# Fitting a nanobody to profilin

The starting design is a 121-residue nanobody that sits across the terminal helices of a profilin from Euthyneura. CDR1 meets the target's N-terminal region, CDR2 covers its C-terminal tail, and CDR3 lies along both helices. All structures and binding effects here are computed rather than measured, so they may be mistaken.

Target: MSAWDAYIQNMKTSGLHVCGIYGLEGSAWAQTPEIKASQQEIAAIVSGIHSQNFSNGVQIGGVRYTVIRYFSDTVTAKCRGAAKEEENYLVHAALAKTCIIIGGMCGPSERDTAKIVEDIRDYLVRSNF

Starting nanobody: EVQLLESGGGEVQPGGSLRLSCAASGFTFSGSIMHWYRQAPGKQREWVSTIADPAHPRYASSVKGRFTISRDNAKNTLYLQMSSLRAEDTAVYYCAKDRITGTRVSYEKYWGQGTLVTVKP

Predicted complex (target, then binder):
Amino acid sequence: MSAWDAYIQNMKTSGLHVCGIYGLEGSAWAQTPEIKASQQEIAAIVSGIHSQNFSNGVQIGGVRYTVIRYFSDTVTAKCRGAAKEEENYLVHAALAKTCIIIGGMCGPSERDTAKIVEDIRDYLVRSNF
Amino acid sequence: EVQLLESGGGEVQPGGSLRLSCAASGFTFSGSIMHWYRQAPGKQREWVSTIADPAHPRYASSVKGRFTISRDNAKNTLYLQMSSLRAEDTAVYYCAKDRITGTRVSYEKYWGQGTLVTVKP
């Protein structure tokens, strides 16, 4: 059990189907295995937020996501081409100081994804991550 | 019930070293982010260091390079190795743990009683 696992479990219990916490270079600190994010994919998301440029979209687990919106420290994207319809996640990524928190959900409550991810991001920032 | 008990404080000369310990019980220690804070006389409690796992410790700028946070999950113990101590490091040092349960994240922490470190002039 890792100290990060409590935050993963909190996000899952709050309704996320996939989630993870990653260093800014993309290495996983903890994640649900279903997210299947590669280091390169996470690093690209971090770079996109820093540069405010998502012209190439977002990719997670080899699957392309269409960016819906982004702000100075977040991006939201929706998958349209997953093998299973229930895996067409709405994902939200939020930057902390030393890591990035990513989570996704599909279904009628998917609008809650950003709040769930950002609550954990804000907590980790207050804990100096 | 969560219990945090600091030890290892004492008097030391400038440039000296001390190792603080925090014995933890009443929770799953390995599943918690742990912190050191300190409070000097007449000042507000200030953050010193944080550890979730050994790869990603965090330090206040005033102690970086001089203090090392570590944990031994088998012994349920948090440590702070302090070196190159200065008069400004004189404070009561507190062990702290995050509160997170279920679907709730609390910004409040559990606190130990503290251990006094005095760096002599």

Numbering runs sequentially along each chain, without an antibody scheme. Each mutant is made from, and compared with, the best design so far, called the incumbent.

## The tip of CDR3

Problem. Binder T103 rests against target T13. What is the binding outcome of T to V at position 103?

Solution. No meaningful shift is predicted, and the incumbent stays. The similarly sized valine keeps that contact, suggesting that the threonine hydroxyl adds little.

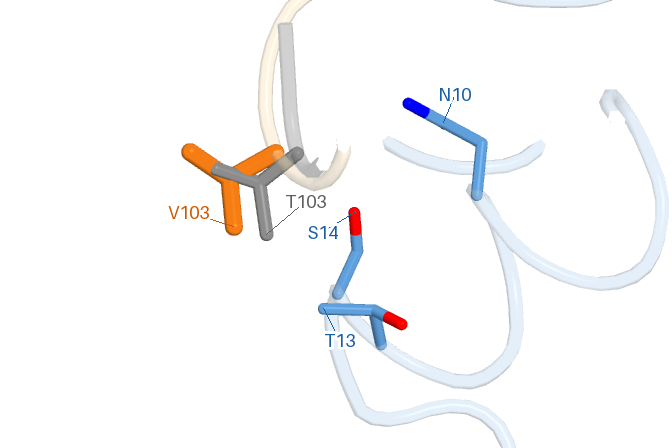
T to V at position 103 near target N10, T13 and S14, with the old side chain gray, the new one orange and target residues blue. The close-ups each come from a single predicted structure, whose polar contacts are dashed; the text goes by what most predictions agree on, which may be fewer bonds.

Problem. Binder G102 hydrogen-bonds through its backbone to target N10. With G to L at position 102, does the nanobody hold on any differently?

Solution. Not really; predicted binding is about the same, so glycine stays. Leucine keeps the bond and touches target Q9 and T13, but binder T103 leaves T13, perhaps an even trade.

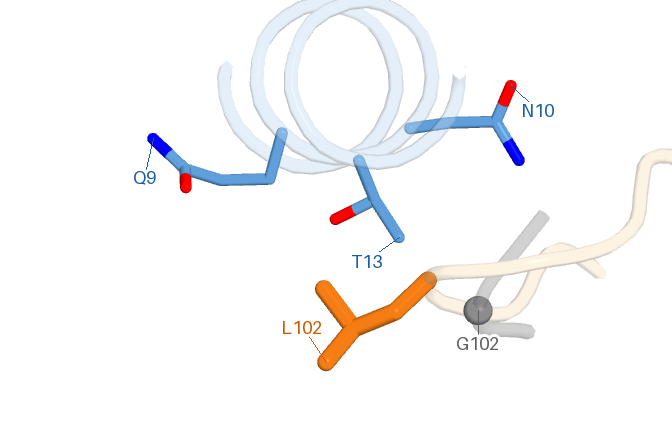
G to L at position 102, beside target Q9, N10 and T13.

## The aromatic patch

Problem. Binder I33 lies against target Y7 and F129. Make a call on I to M at position 33: keep, cut or indifferent?

Solution. Keep; predicted binding improves. Methionine holds both contacts and adds target W4. Its longer, flexible chain probably fits among the three rings better than branched isoleucine.

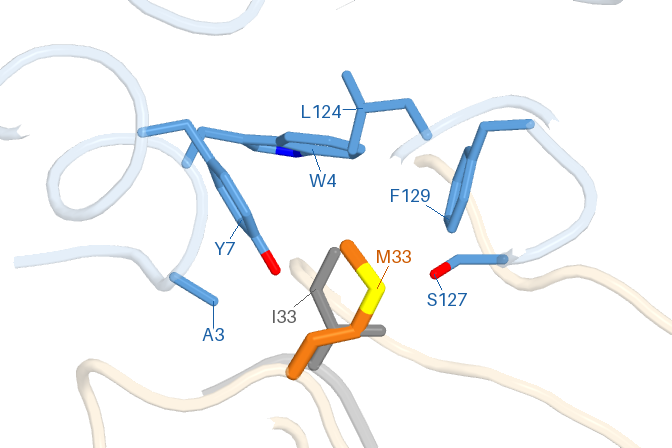
I to M at position 33, among target W4, Y7 and F129.

Problem. Binder M33 touches those three rings, and binder T50 also meets target F129. Is M to Y at position 33, with T to N at position 50, deleterious?

Solution. Yes, severely in the prediction, and the pair is dropped. No reliable bound arrangement emerges, so there are no contacts to interpret. A rigid tyrosine may crowd the patch, but either replacement could be responsible.

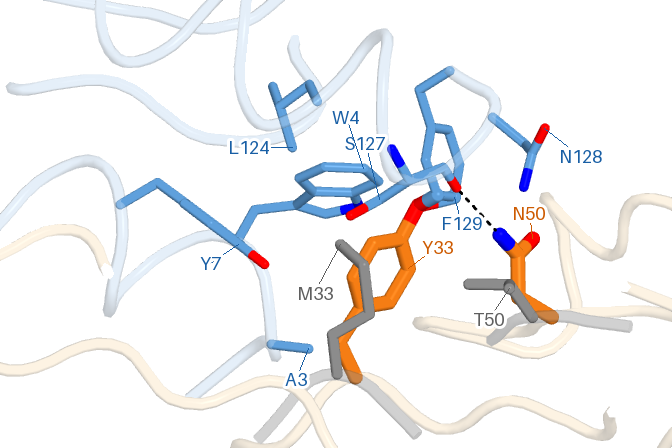
M to Y at position 33 and T to N at position 50, near target W4, Y7 and F129.

## The helices and the N-terminus

Problem. Binder G102 bonds to target N10, and binder V105 leans on target Y123. What comes of G to A at position 102 with V to L at position 105?

Solution. A predicted improvement, and a new incumbent. Alanine touches target Q9, while leucine spans target D119, I120 and Y123. Position 102 loses its bond, but nearby binder backbone gains bonds to target N10 and Y123. The loop may sit more snugly, though neither replacement can be credited alone.

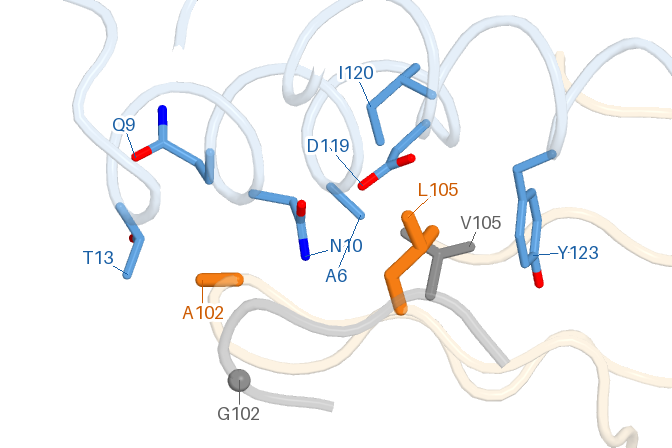
V to L at position 105 and G to A at position 102, with target Q9, N10, D119, I120 and Y123.

Problem. Binder G31 only grazes the target's N-terminus, while binder Y107 lies on target Y123 and R126. Does the hold change with G to L at position 31 and Y to D at position 107?

Solution. Yes, it is predicted to hold better, and both carry forward. Leucine meets target M1, and aspartate forms a salt bridge with target R126. Nonpolar contact, charge pairing or both may explain the gain.

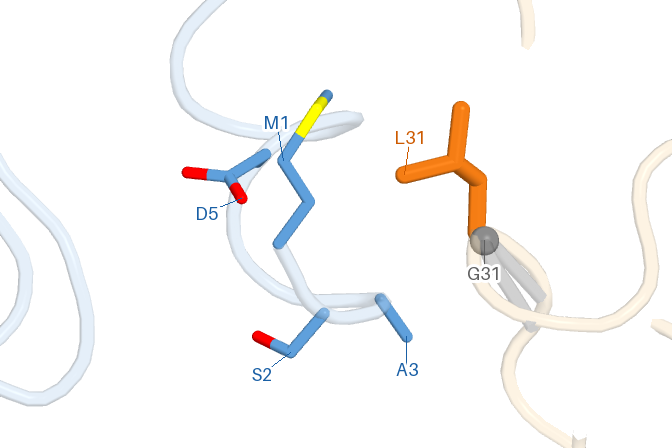
G to L at position 31, beside target M1, S2 and A3.

Problem. Binder R99 skims target Y123, binder I100 contacts target A6 and Y7, and binder A102 now only brushes target Q9, N10 and T13. Keep, cut or indifferent: R to G at position 99, I to L at position 100 and A to G at position 102?

Solution. Keep all three; modelled binding improves. The backbone of binder G99 bonds to target Y123, which binder D98 releases. Leucine retains isoleucine's partners, position 102 has no stable contact, and binder T103 engages target N10 and T13. The glycines may let the loop settle differently, but their contributions are not isolated.

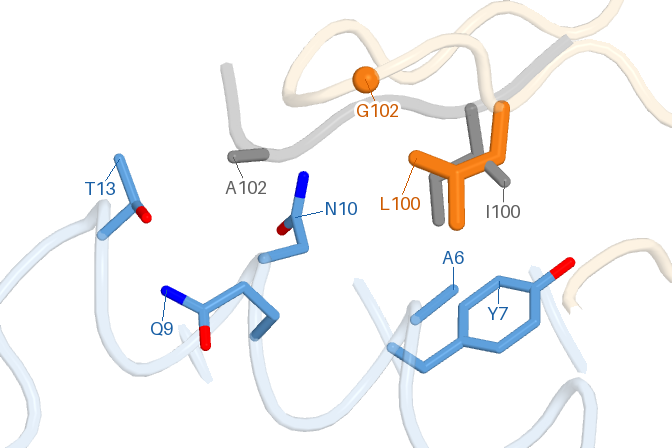
I to L at position 100 and A to G at position 102, near target A6, Y7 and N10.

Problem. Binder L31 touches target M1, and binder L105 touches target Y123. Binder R58, despite the like charge of nearby target K97, lies on target T98 and F129 and bonds to the backbone of target N128. Is it deleterious to combine L to M at position 31, R to S at position 58 and L to F at position 105?

Solution. Yes, predicted binding falls sharply, and the incumbent stands. Methionine and phenylalanine both touch more of the target. Serine keeps the bond but loses target T98, and binder S106 loses its bond to target Y123. Those losses may outweigh the added contact.

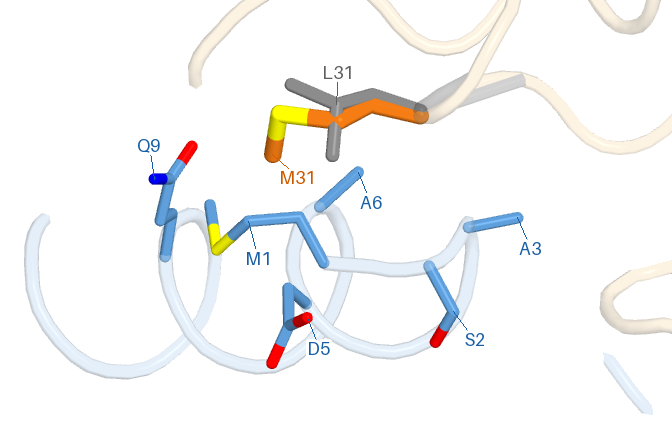
L to M at position 31, beside target M1, D5 and A6.

Problem. Binder S30 shares a backbone-to-backbone hydrogen bond with target A3. What does S to Q at position 30 do to binding?

Solution. Nothing meaningful in the prediction, so serine remains. Glutamine preserves that bond and adds one to the backbone of target M1, where an exposed chain end may offer little reward.

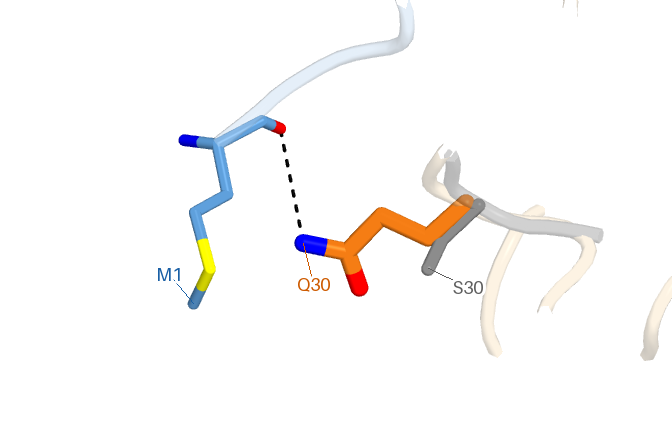
S to Q at position 30, next to target M1.

## Around the C-terminal helix and tail

Problem. Binder R58 contacts target T98, N128 and F129, while binder T103 contacts target N10 and T13. If we swap in R to Y at position 58 and T to Q at position 103, is the hold any different?

Solution. Yes, the modelled hold is far weaker, and neither is kept. Glutamine preserves threonine's contacts. Tyrosine packs as arginine did but lacks the bond to target N128, and binder S30 loses its bond to target A3. These missing bonds plausibly contribute.

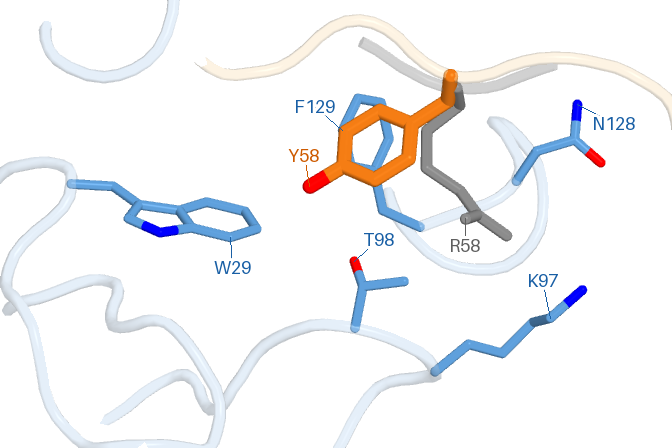
R to Y at position 58, near target T98, N128 and F129.

Problem. Binder D98 hydrogen-bonds to target Y7. What is your call on D to Y at position 98?

Solution. Cut; predicted binding worsens. Tyrosine makes only glancing contact with target Y7, R126 and S127. The compact carboxylate seems better placed to accept a bond from the target's hydroxyl.

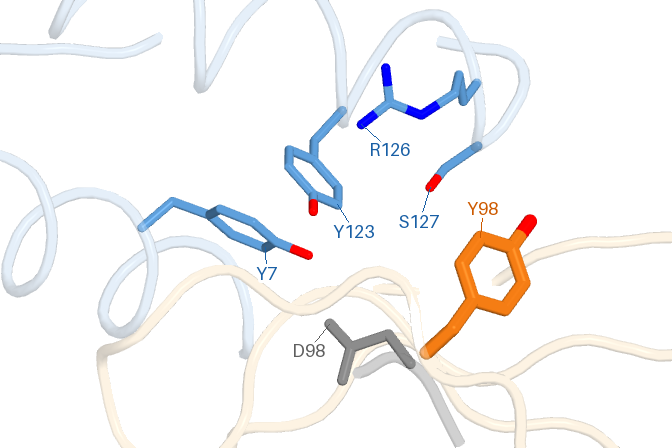
D to Y at position 98, with target Y7, Y123, R126 and S127.

Problem. Binder D53 bonds to and rests against target W4, while binder R58 holds the target's tail. Is D to I at position 53, with R to Q at position 58, deleterious?

Solution. Yes, the predicted loss is large, so the incumbent stays. The complex is too uncertain to show why, although isoleucine's side chain cannot supply aspartate's hydrogen bond.

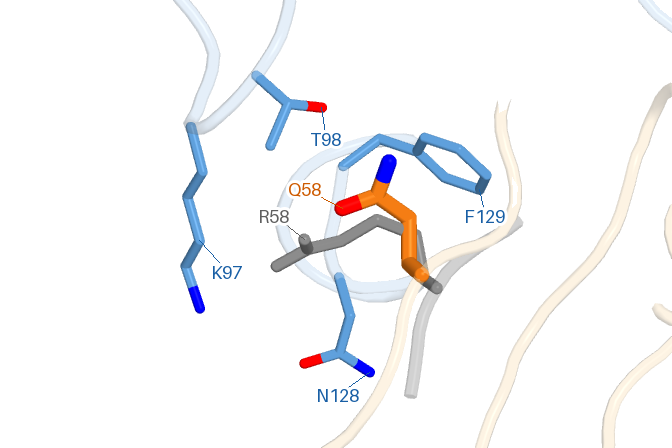
R to Q at position 58, near target K97, T98, N128 and F129.

Problem. Binder G102 has no lasting partner, and binder L105 sits on target Y123. What is the outcome of G to E at position 102 with L to I at position 105?

Solution. No real shift is predicted, and neither carries forward. Glutamate engages target Q9, N10 and T13, while binder T103 gives up its contacts. Isoleucine covers target D119, I120 and Y123. The loop appears to redistribute its contacts without net benefit.

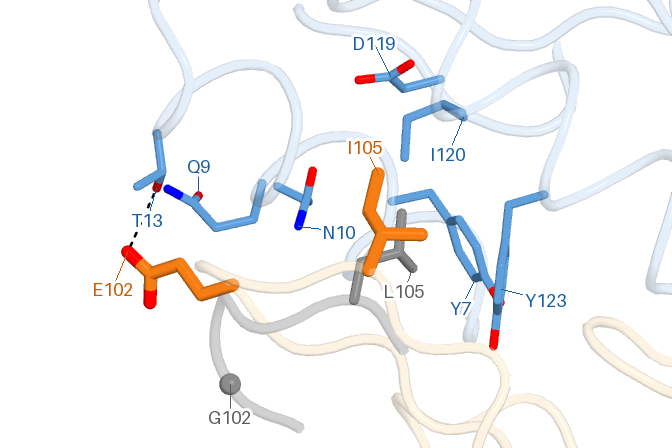
L to I at position 105 and G to E at position 102, with target Q9, N10, T13 and Y123.

## CDR2 and its surroundings

Problem. Binder A52 touches target W4, and binder R58 spans target T98, N128 and F129. Do A to I at position 52 and R to G at position 58 alter the hold?

Solution. Yes, the predicted hold is much poorer, and both are discarded. Isoleucine reaches target A3, W4 and F129, but binder M33 loses W4, and glycine makes no consistent contact. Crowding, the missing arginine or both could be responsible.

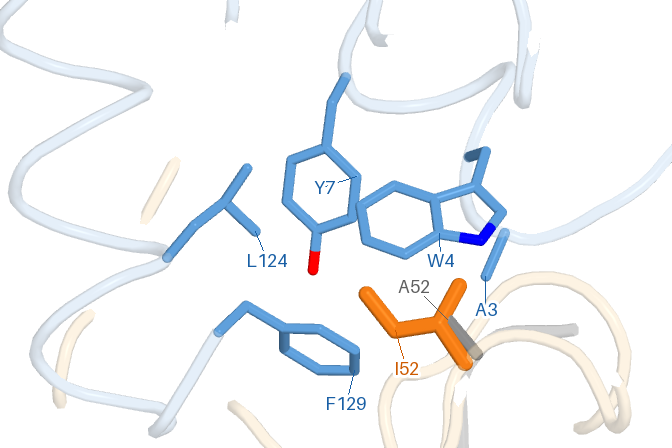
A to I at position 52, among target A3, W4 and F129.

Problem. Binder D53 bonds to target W4, and binder D107 pairs with target R126. Keep, cut or indifferent: D to W at position 53 with D to E at position 107?

Solution. Cut; computed binding is far worse. Glutamate preserves the salt bridge, whereas tryptophan leaves target W4 for S2. Backbone bonds to target A3 and Y123 also disappear. The bulky tryptophan is the likelier cause, though it is not tested alone.

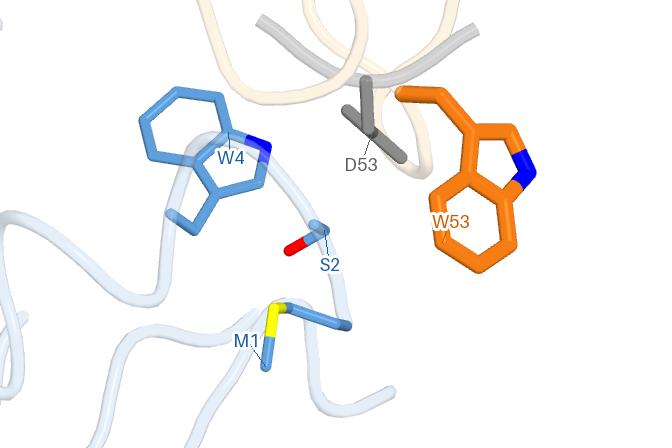
D to W at position 53, near target M1, S2 and W4.

Problem. Binder T50 sits against target F129. Is T to V at position 50 deleterious?

Solution. No, it is predicted to be neutral, and threonine stays. Valine meets the same ring, so shape probably matters more here than the hydroxyl.

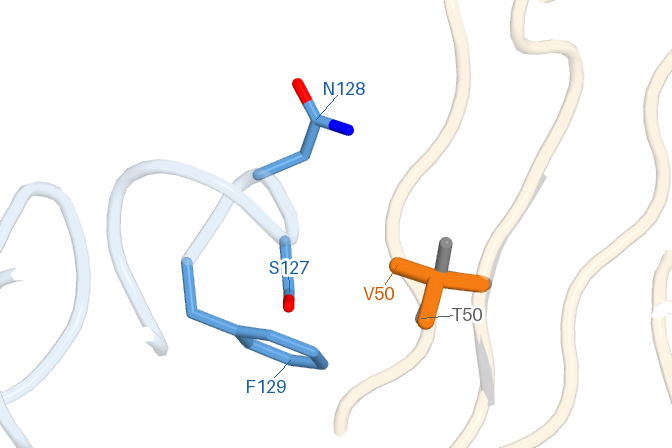
T to V at position 50, beside target S127, N128 and F129.

Problem. Binder L31 touches target M1, while binder H56 both packs against and hydrogen-bonds to target W29. What follows from L to I at position 31 with H to W at position 56?

Solution. A large predicted reduction, so neither is adopted. Isoleucine retains target M1 and takes over the backbone bond to target A3. Tryptophan loses target W29 and merely brushes F129, and the side chain of binder D53 loses its bond to target W4. A disturbed CDR2 is a plausible explanation.

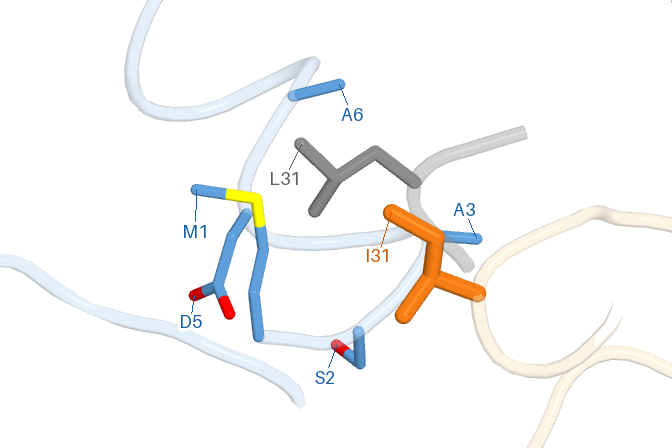
L to I at position 31, beside target M1, S2 and A3.

## The whole interface

The best design is the last incumbent, which differs from the start by L31, M33, G99, L100, L105 and D107. It is predicted to bind far better, and its interface is modelled with confidence.

Final nanobody: EVQLLESGGGEVQPGGSLRLSCAASGFTFSLSMMHWYRQAPGKQREWVSTIADPAHPRYASSVKGRFTISRDNAKNTLYLQMSSLRAEDTAVYYCAKDGLTGTRLSDEKYWGQGTLVTVKP

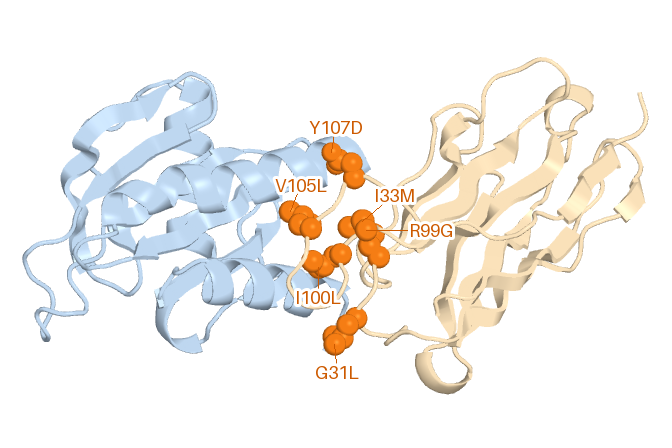
The final complex, with the target pale blue, the binder pale orange and side chains that differ from the start as orange spheres.

The predictions favor a flexible nonpolar side chain at binder position 33, against target W4, Y7 and F129. Methionine there is the only gain traced to a single replacement. They also favor aspartate at position 98, bonding to target Y7. As parts of combined changes, they favor leucines at positions 31, 100 and 105, glycine at 99, and an acidic residue at 107 facing target R126.

In CDR2, they favor keeping a small A52 and the hydrogen-bonding D53, H56 and R58, which meet target W4, W29 and the tail. Every mutant altering these fares far worse, although each carries another replacement too. Binder positions 30, 50, 102 and 103 tolerate some variation, but extra contact alone brings no assured gain. The predictions argue against trading away hydrogen bonds or introducing large aromatic side chains, since every mutant with a new one falls behind.